Engineer: The target is a lipoyl-binding domain-containing protein from Corynebacterium, possibly just one domain of it: MIGPLNVYDSRTSDLTVCAGGSSRPGAVRVTLPFMDIFAPFAGHVRFEASDGQTVTTGDRLAVVEAVKVEAVVAAPGPGVVQRGSVEDFSRVDGGDLILRLTALPEPGQ

The starting binder is a nanobody, numbered sequentially along its chain: QVQLVESGGGLVQAEGSLRLSCLVSGDSFDYYAMGWYRQAPGKQREFVARIGRFGRIKYADSVRGRFTISKDNSKKTLYLQMGSLQPEDTAVYYCRLDSLYTYWGQGTQVTVSS

The predicted pose of the binder on its target:
Amino acid sequence: MIGPLNVYDSRTSDLTVCAGGSSRPGAVRVTLPFMDIFAPFAGHVRFEASDGQTVTTGDRLAVVEAVKVEAVVAAPGPGVVQRGSVEDFSRVDGGDLILRLTALPEPGQ
Amino acid sequence: QVQLVESGGGLVQAEGSLRLSCLVSGDSFDYYAMGWYRQAPGKQREFVARIGRFGRIKYADSVRGRFTISKDNSKKTLYLQMGSLQPEDTAVYYCRLDSLYTYWGQGTQVTVSS
Repeated sequence: MIGPLNVYDSRTSDLTVCAGGSSRPGAVRVTLPFMDIFAPFAGHVRFEASDGQTVTTGDRLAVVEAVKVEAVVAAPGPGVVQRGSVEDFSRVDGGDLILRLTALPEPGQ
Repeated sequence: QVQLVESGGGLVQAEGSLRLSCLVSGDSFDYYAMGWYRQAPGKQREFVARIGRFGRIKYADSVRGRFTISKDNSKKTLYLQMGSLQPEDTAVYYCRLDSLYTYWGQGTQVTVSS
């Protein structure tokens, strides 16, 4: 279990790509790593990274602001930012998922 | 990818009880926050209850002490046990799952007669 101060969890997802590029055989499943990024505490989130942005370790992803306290949520590793349903300036609770970092998908054309 | 299907609604007399179920298909049932919302005719959808990623539970003031949210991970089902029902609890009840994206069920009607 990830504790209350951890702001990410590493997981994998399946991605289907075409074998051999443009030729038409069957689809191949590939498992790619991703990291779910969580709010460290309750507050309002401001995103600093855009959907689709490539980031590296330490890059600023978001700021979560509570009364008289802010936390910068930095990328724990490299990846591509995937924004979801949580919008800028919205209220979040600690542990809420705010964005995901994914590996670049293979060019599946 | 994630589908939510509510069931258990119906007609019940005041002071009665119902248990709503929300079956989740897809991955990560026990990983993300889930909850219940409701919408009465002519009103905005309102929060009822939520169980967070780490099991923290919240209730709307209007249902605290009467409703209980719970999960059964083996059945991938979220529950809402509703007790001491009153006519003002009449609404369509929606299951919600908060992963990267927010998912909603189709809703189940609860009608409390006086």

How does it sit?

Analyst: Every structure and outcome here is a computed expectation, and real binding may differ. In CDR1, Ser28, Tyr31 and Tyr32 meet the target's Asp9, Arg11, Asp36, Phe38 and Leu97. In CDR2, Arg50, Arg53 and Lys58 pair with target aspartates. In CDR3, Leu100 nestles between target strand and loop residues, beside backbone hydrogen bonds to the target's Ser85.

Engineer: Take leucine in place of Tyr32, which rests on the target's Leu97, and methionine in place of Tyr101, which rests on its Gly84.

Analyst: That mutant ranks far lower. Both contacts survive, and Leu32 also reaches the target's Phe38, but the binder's Ser28 and Tyr31 lose their hydrogen bonds to Arg11 and Asp36. CDR1 may have shifted, though neither edit can be blamed alone.

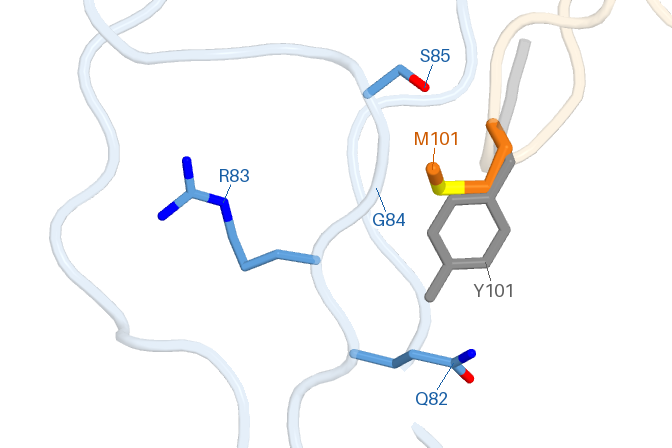
Methionine in place of Tyr101 beside target Gln82 to Ser85, with the old side chain gray, the new one orange and the target's residues blue. Here and below, any dashes link polar atoms that lie close in one sampled model; the discussion ignores those that don't recur across predictions.

Engineer: What about arginine in place of Tyr32 and asparagine in place of Tyr101, plus alanine in place of Ser99, which grazes the target's Leu97?

Analyst: It is a much poorer predicted binder, with no reliable placement on the target. Trading aromatic rings for polar groups may sacrifice packing, but the edits can't be separated.

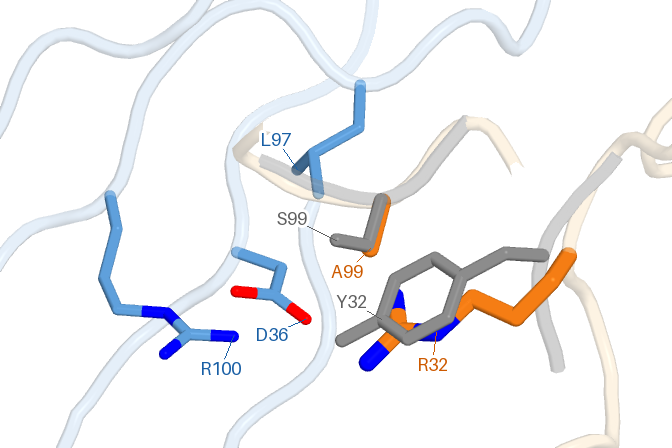
Arginine in place of Tyr32 and alanine in place of Ser99, near target Asp36, Leu97 and Arg100.

Engineer: Tyr31 hydrogen-bonds to the target's Asp36 and touches Asp9, Arg11 and Phe38, while Arg53 pairs with Asp9 and leans on Phe38. Suppose we have arginine in place of Tyr31, lysine in place of Tyr32 and tryptophan in place of Arg53?

Analyst: Predicted binding is far weaker. The position of the nanobody becomes uncertain, so contacts can't tell us which edit matters.

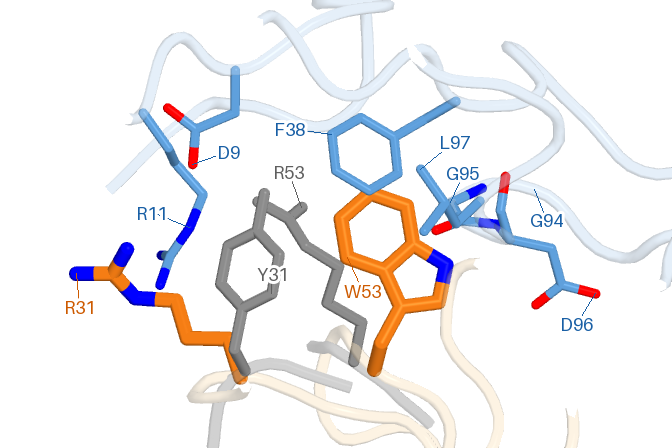
Tryptophan in place of Arg53 and arginine in place of Tyr31, overlaid on the parent's pose near target Asp9, Arg11, Phe38 and Gly94 to Leu97.

Engineer: And tryptophan in place of Tyr31, phenylalanine in place of Tyr32, and isoleucine in place of Phe54, which lies against the target's Gly95?

Analyst: These edits are predicted to destabilize the complex severely, leaving no trustworthy arrangement. Hydrophobic character alone seems insufficient; shape or the tyrosine hydroxyls may count.

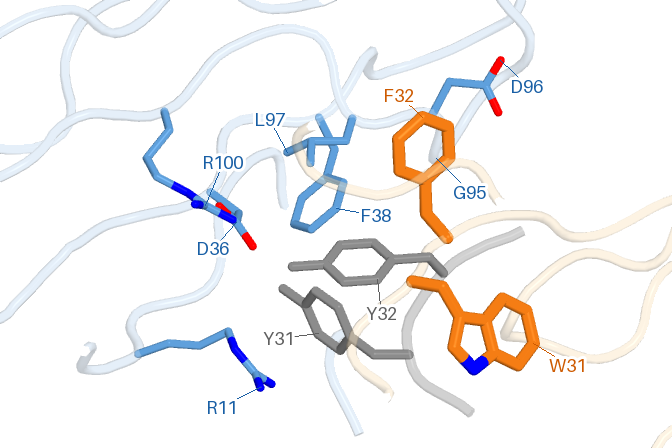
Phenylalanine in place of Tyr32 and tryptophan in place of Tyr31, overlaid on the parent's pose near target Arg11, Asp36, Phe38 and Leu97.

Engineer: How does glutamine in place of Tyr101, over the target's Gly84, do by itself?

Analyst: It ranks lower. Gln101 still touches Gly84 and adds a hydrogen bond to the target's Ser85. Glycine leaves the backbone exposed, and a flat ring probably covers it better than a flexible polar chain.

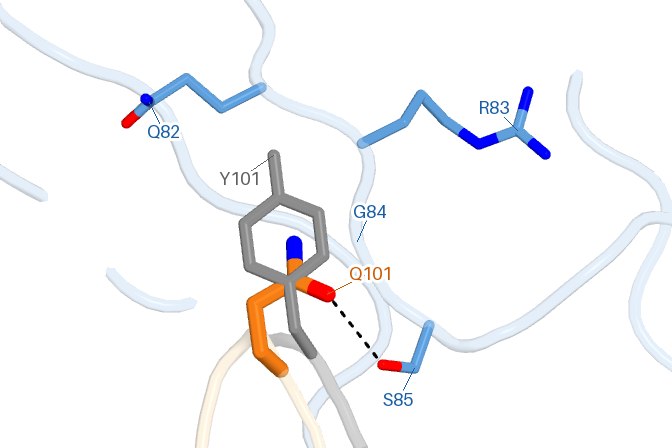
Glutamine in place of Tyr101 beside target Gln82 to Ser85.

Engineer: Leu100 sits among the target's Gln82, Arg83, Gly84, Leu97, Leu99 and Arg100, and bonds backbone to backbone with Ser85. What does glutamate in place of Leu100 do?

Analyst: It makes a far poorer predicted binder that finds no dependable pose. Despite the nearby arginines, this site seems to need nonpolar packing, and burying a carboxylate is costly.

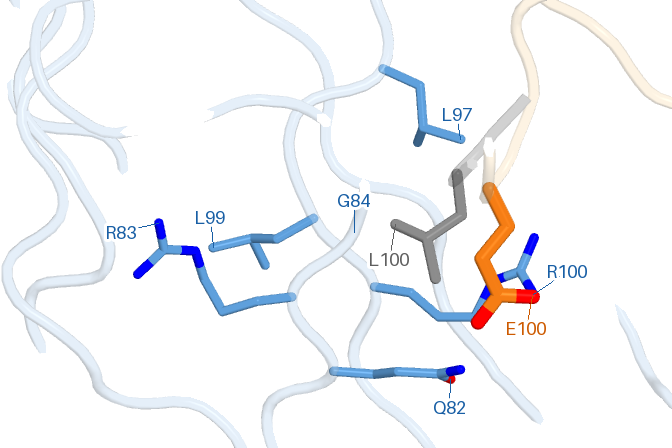
Glutamate in place of Leu100, overlaid on the parent's pose among target Gln82 to Gly84, Leu97, Leu99 and Arg100.

Engineer: Consider aspartate in place of Ser28, which hydrogen-bonds to the target's Arg11, with arginine in place of Lys58, which pairs with its Asp93.

Analyst: This mutant is predicted to bind more tightly and becomes the parent sequence. Asp28 forms a salt bridge with Arg11. Arg58 keeps the bridge to Asp93, although it approaches the target's like-charged Arg91. Better charge pairing at either site could be responsible.

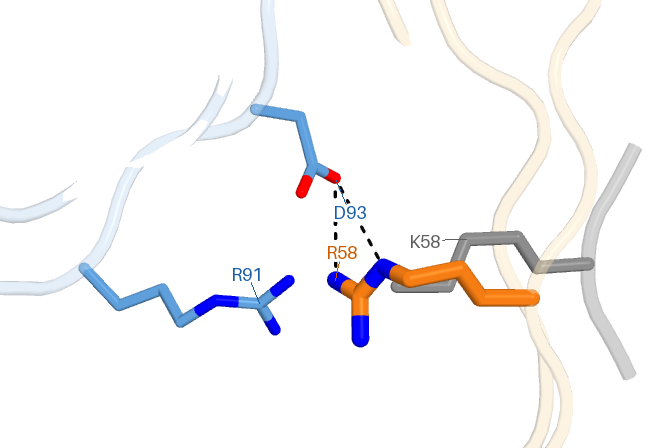
Arginine in place of Lys58 near target Arg91 and Asp93.

Engineer: On that parent, what about tyrosine in place of Leu100, still tucked against the target's Gln82 to Gly84, Leu99 and Arg100?

Analyst: It ranks much lower, and the docking is uncertain. The ring is probably too bulky for the space leucine fills.

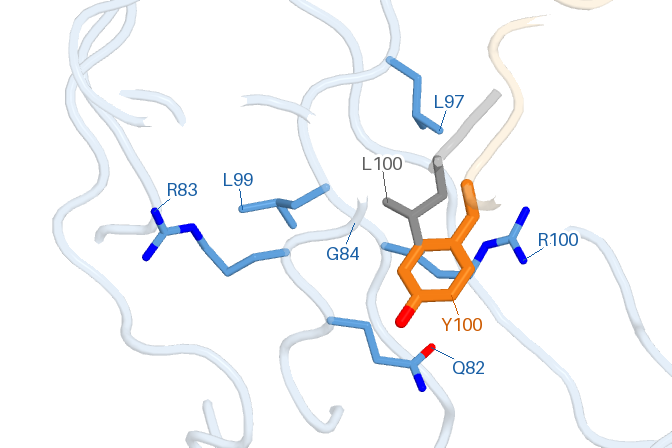
Tyrosine in place of Leu100 among target Gln82 to Gly84, Leu97, Leu99 and Arg100.

Engineer: Ala33 only brushes the target's Asp96. How does phenylalanine in place of Ala33 fare?

Analyst: The complex is predicted to be strongly destabilized, with no clear binding geometry. A light contact needn't mean spare room: the ring may crowd Asp96 or the binder's own loops.

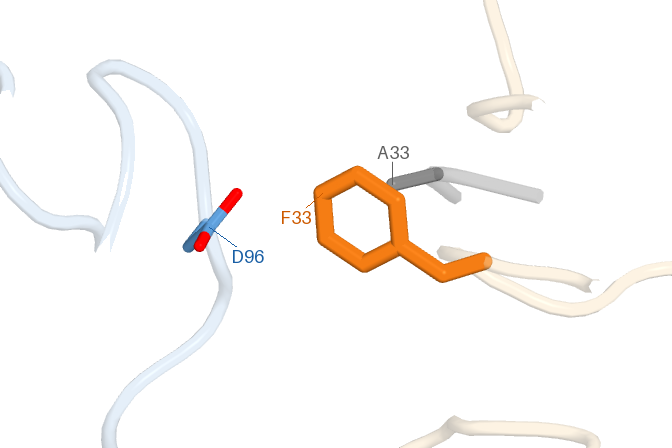
Phenylalanine in place of Ala33 near target Asp96.

Engineer: Try proline in place of Ser99, at the edge of the target's Leu97, with isoleucine in place of Leu100, the residue bonded to its Ser85.

Analyst: The pair is predicted to bind much more weakly. Pro99 makes only glancing contacts. Ile100 touches the target's Gly84, Leu97, Leu99 and Arg100, but lacks leucine's contacts with Gln82 and Arg83 and the Ser85 backbone bond. The binder's Tyr101 leaves Gly84, and Tyr32 takes over Asp36 from Tyr31. Proline's rigidity or isoleucine's branching could be distorting CDR3.

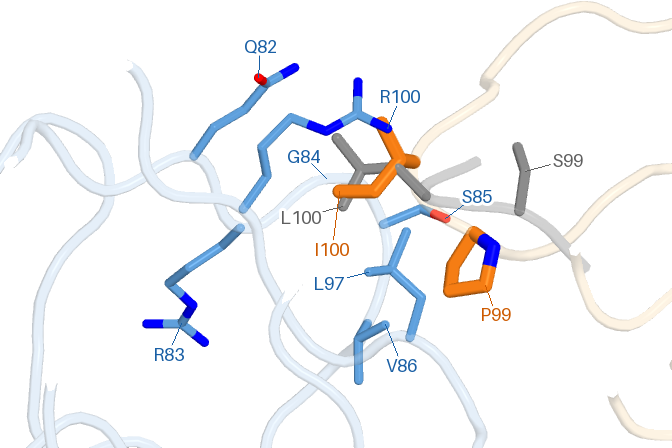
Isoleucine in place of Leu100 and proline in place of Ser99, near target Gln82 to Val86, Leu97 and Arg100.

Engineer: Arg50 bridges the target's Asp93 and Asp96, and Tyr101 now hydrogen-bonds to its Gln82 while covering Gly84. What of tyrosine in place of Arg50, tryptophan in place of Ser99 and asparagine in place of Tyr101?

Analyst: That is a much poorer predicted binder, and it can't be placed with confidence. Lost charge, added bulk and a missing ring are all possible causes.

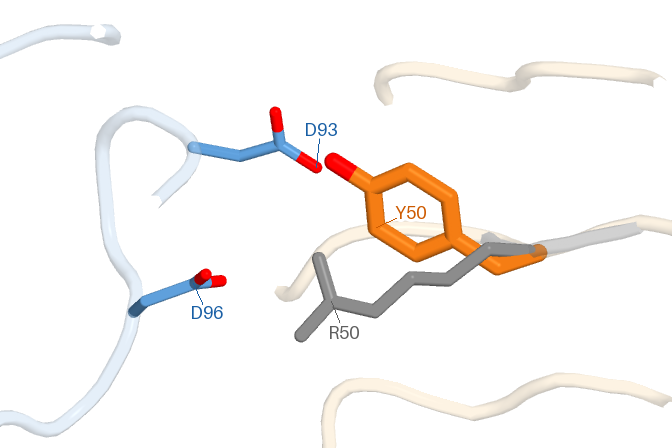
Tyrosine in place of Arg50, overlaid on the parent's pose near target Asp93 and Asp96.

Engineer: And tyrosine in place of Arg50 alone, facing those same aspartates?

Analyst: That also ranks far lower. The salt bridges vanish, and Tyr50 merely skims the target's Asp96. With the edit isolated, the likely lesson is that this acidic loop needs a positive partner here.

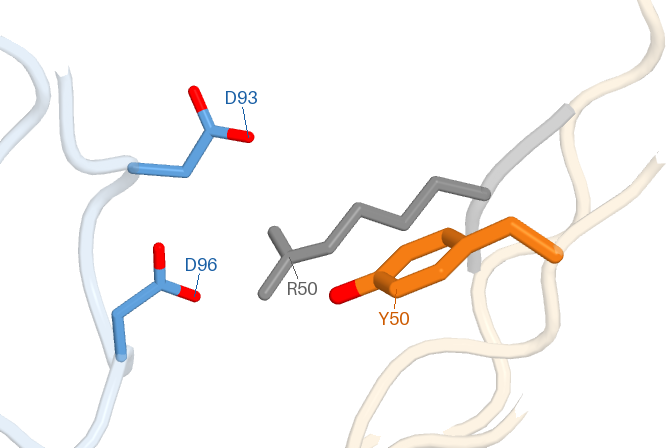
Tyrosine in place of Arg50 beside target Asp93 and Asp96.

Engineer: Arg56 has no persistent contact with the target. What happens with valine in place of Arg56?

Analyst: Predicted binding is essentially unchanged, and the parent sequence keeps its arginine. Val56 makes no lasting contact either, so the position appears to contribute little in this parent.

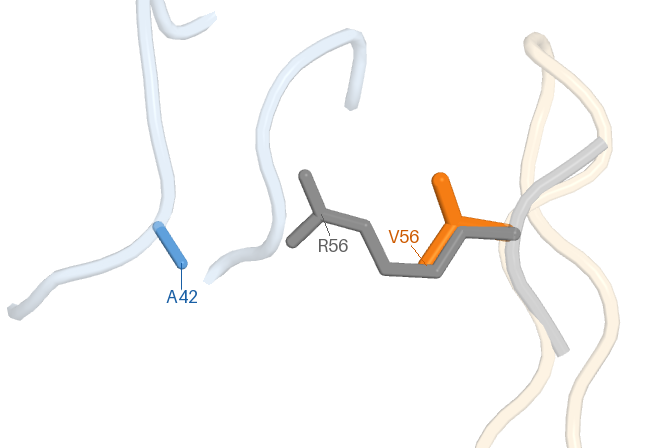
Valine in place of Arg56, shown with target Ala42.

Engineer: Suppose we combine lysine in place of Asp28, the partner of the target's Arg11, with tyrosine in place of Leu100, beside its Gly84 and Leu99?

Analyst: The mutant ranks far lower and has no settled pose. Lysine might repel Arg11, but Tyr100 already causes a large drop alone, so this says little about position 28.

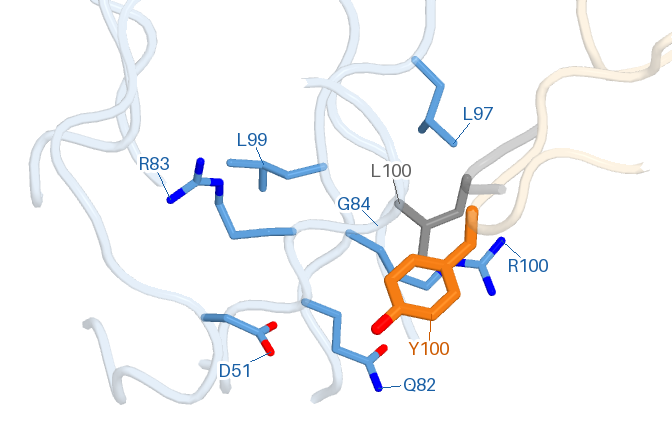
Tyrosine in place of Leu100, with target Asp51, Gln82 to Gly84, Leu97, Leu99 and Arg100.

Engineer: Thr102 makes a backbone hydrogen bond to the target's Ser85. What about phenylalanine in place of Thr102?

Analyst: It is predicted to stabilize the complex, and this mutant is the new parent sequence. Phe102 keeps the bond and lays its ring against the target's Ser85 and Val86. That added nonpolar contact probably outweighs the packing lost between the binder's Tyr31 and Asp36, and its Phe54 and Gly95.

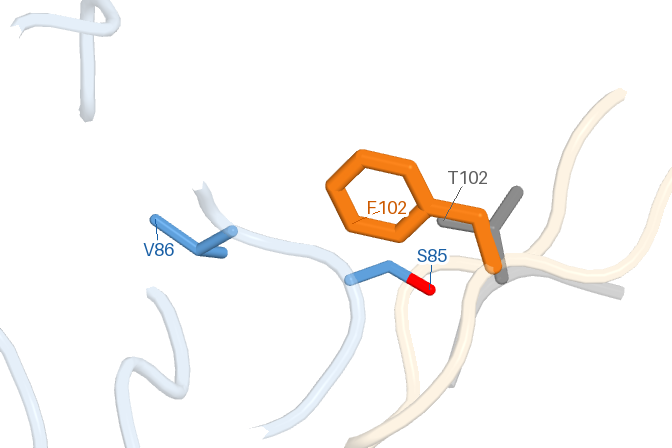
Phenylalanine in place of Thr102 beside target Ser85 and Val86.

Engineer: Now Asp28 scarcely reaches the target's Arg11, Phe29 has no steady contact, and Tyr31 hydrogen-bonds to the target's Asp9 and Asp36 while touching Arg11 and Phe38. What about serine in place of Asp28, valine in place of Phe29 and arginine in place of Tyr31?

Analyst: It is a better predicted binder, and all three edits carry forward. Ser28 and Val29 make no lasting target contact, while Arg31 forms a salt bridge with Asp36. The binder's Tyr32 gains packing on Asp36 and Phe38, its Arg56 pairs with Asp93, and its Arg58 no longer sits close to the target's Arg91. Improved charge matching is plausible, but no edit earns sole credit. Arg31 also appears in the much lower-ranked mutant with Lys32 and Trp53, so context evidently matters.

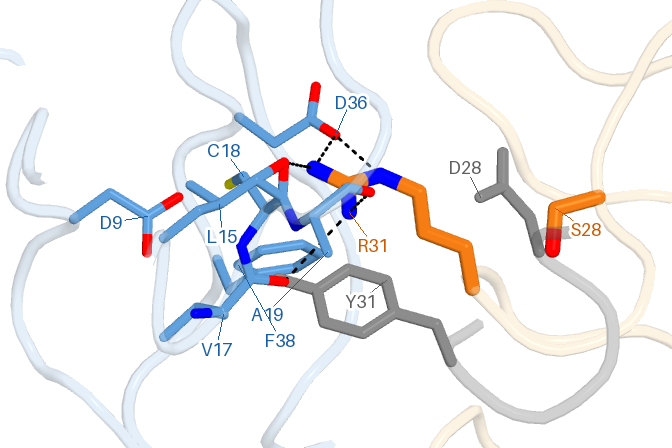
Arginine in place of Tyr31 and serine in place of Asp28, with target residues including Asp9, Asp36 and Phe38.

Engineer: Which design is best overall?

Analyst: That one, which ranks far above the start and has a confidently modelled interface. It carries Val29, Arg31, Arg58 and Phe102, with position 28 back at serine: QVQLVESGGGLVQAEGSLRLSCLVSGDSVDRYAMGWYRQAPGKQREFVARIGRFGRIRYADSVRGRFTISKDNSKKTLYLQMGSLQPEDTAVYYCRLDSLYFYWGQGTQVTVSS

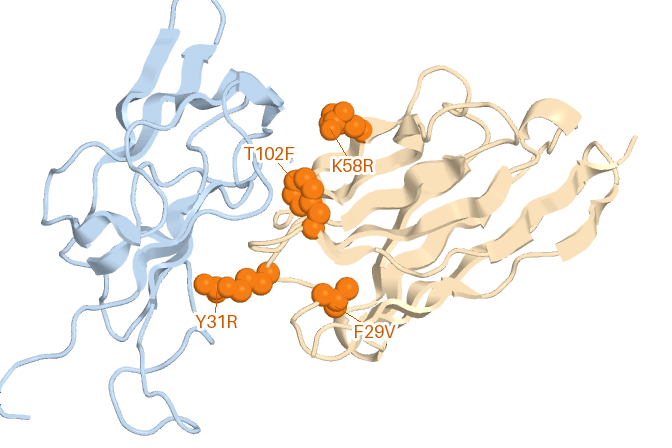
The whole final complex, with the target pale blue, the binder pale orange and side chains that differ from the start as orange spheres.

Engineer: So what does this target want from a binder?

Analyst: The predictions favor positive side chains facing its aspartates. The binder's Arg50, bridging Asp93 and Asp96, has the clearest support, with Arg58 and the less critical Arg56 at Asp93, and Arg31 at Asp36.

They also favor closely fitted packing in CDR3: leucine at 100, tyrosine at 101 over the target's Gly84, and phenylalanine at 102 against its Ser85 and Val86, with the backbone bonds to Ser85 intact. The binder's Tyr32 packs on Phe38 and Leu97 and hydrogen-bonds to the target's Asp36 and Arg100, while its Arg53 and Phe54 cover Gly95. Those three look worth keeping, though they change only alongside other edits.

The predictions argue against losing the charge at binder position 50, a large ring at 33, an acid or bulky ring at 100, a flexible polar side chain at 101, and edits that pull CDR3 away from the target's Gly84 and Ser85.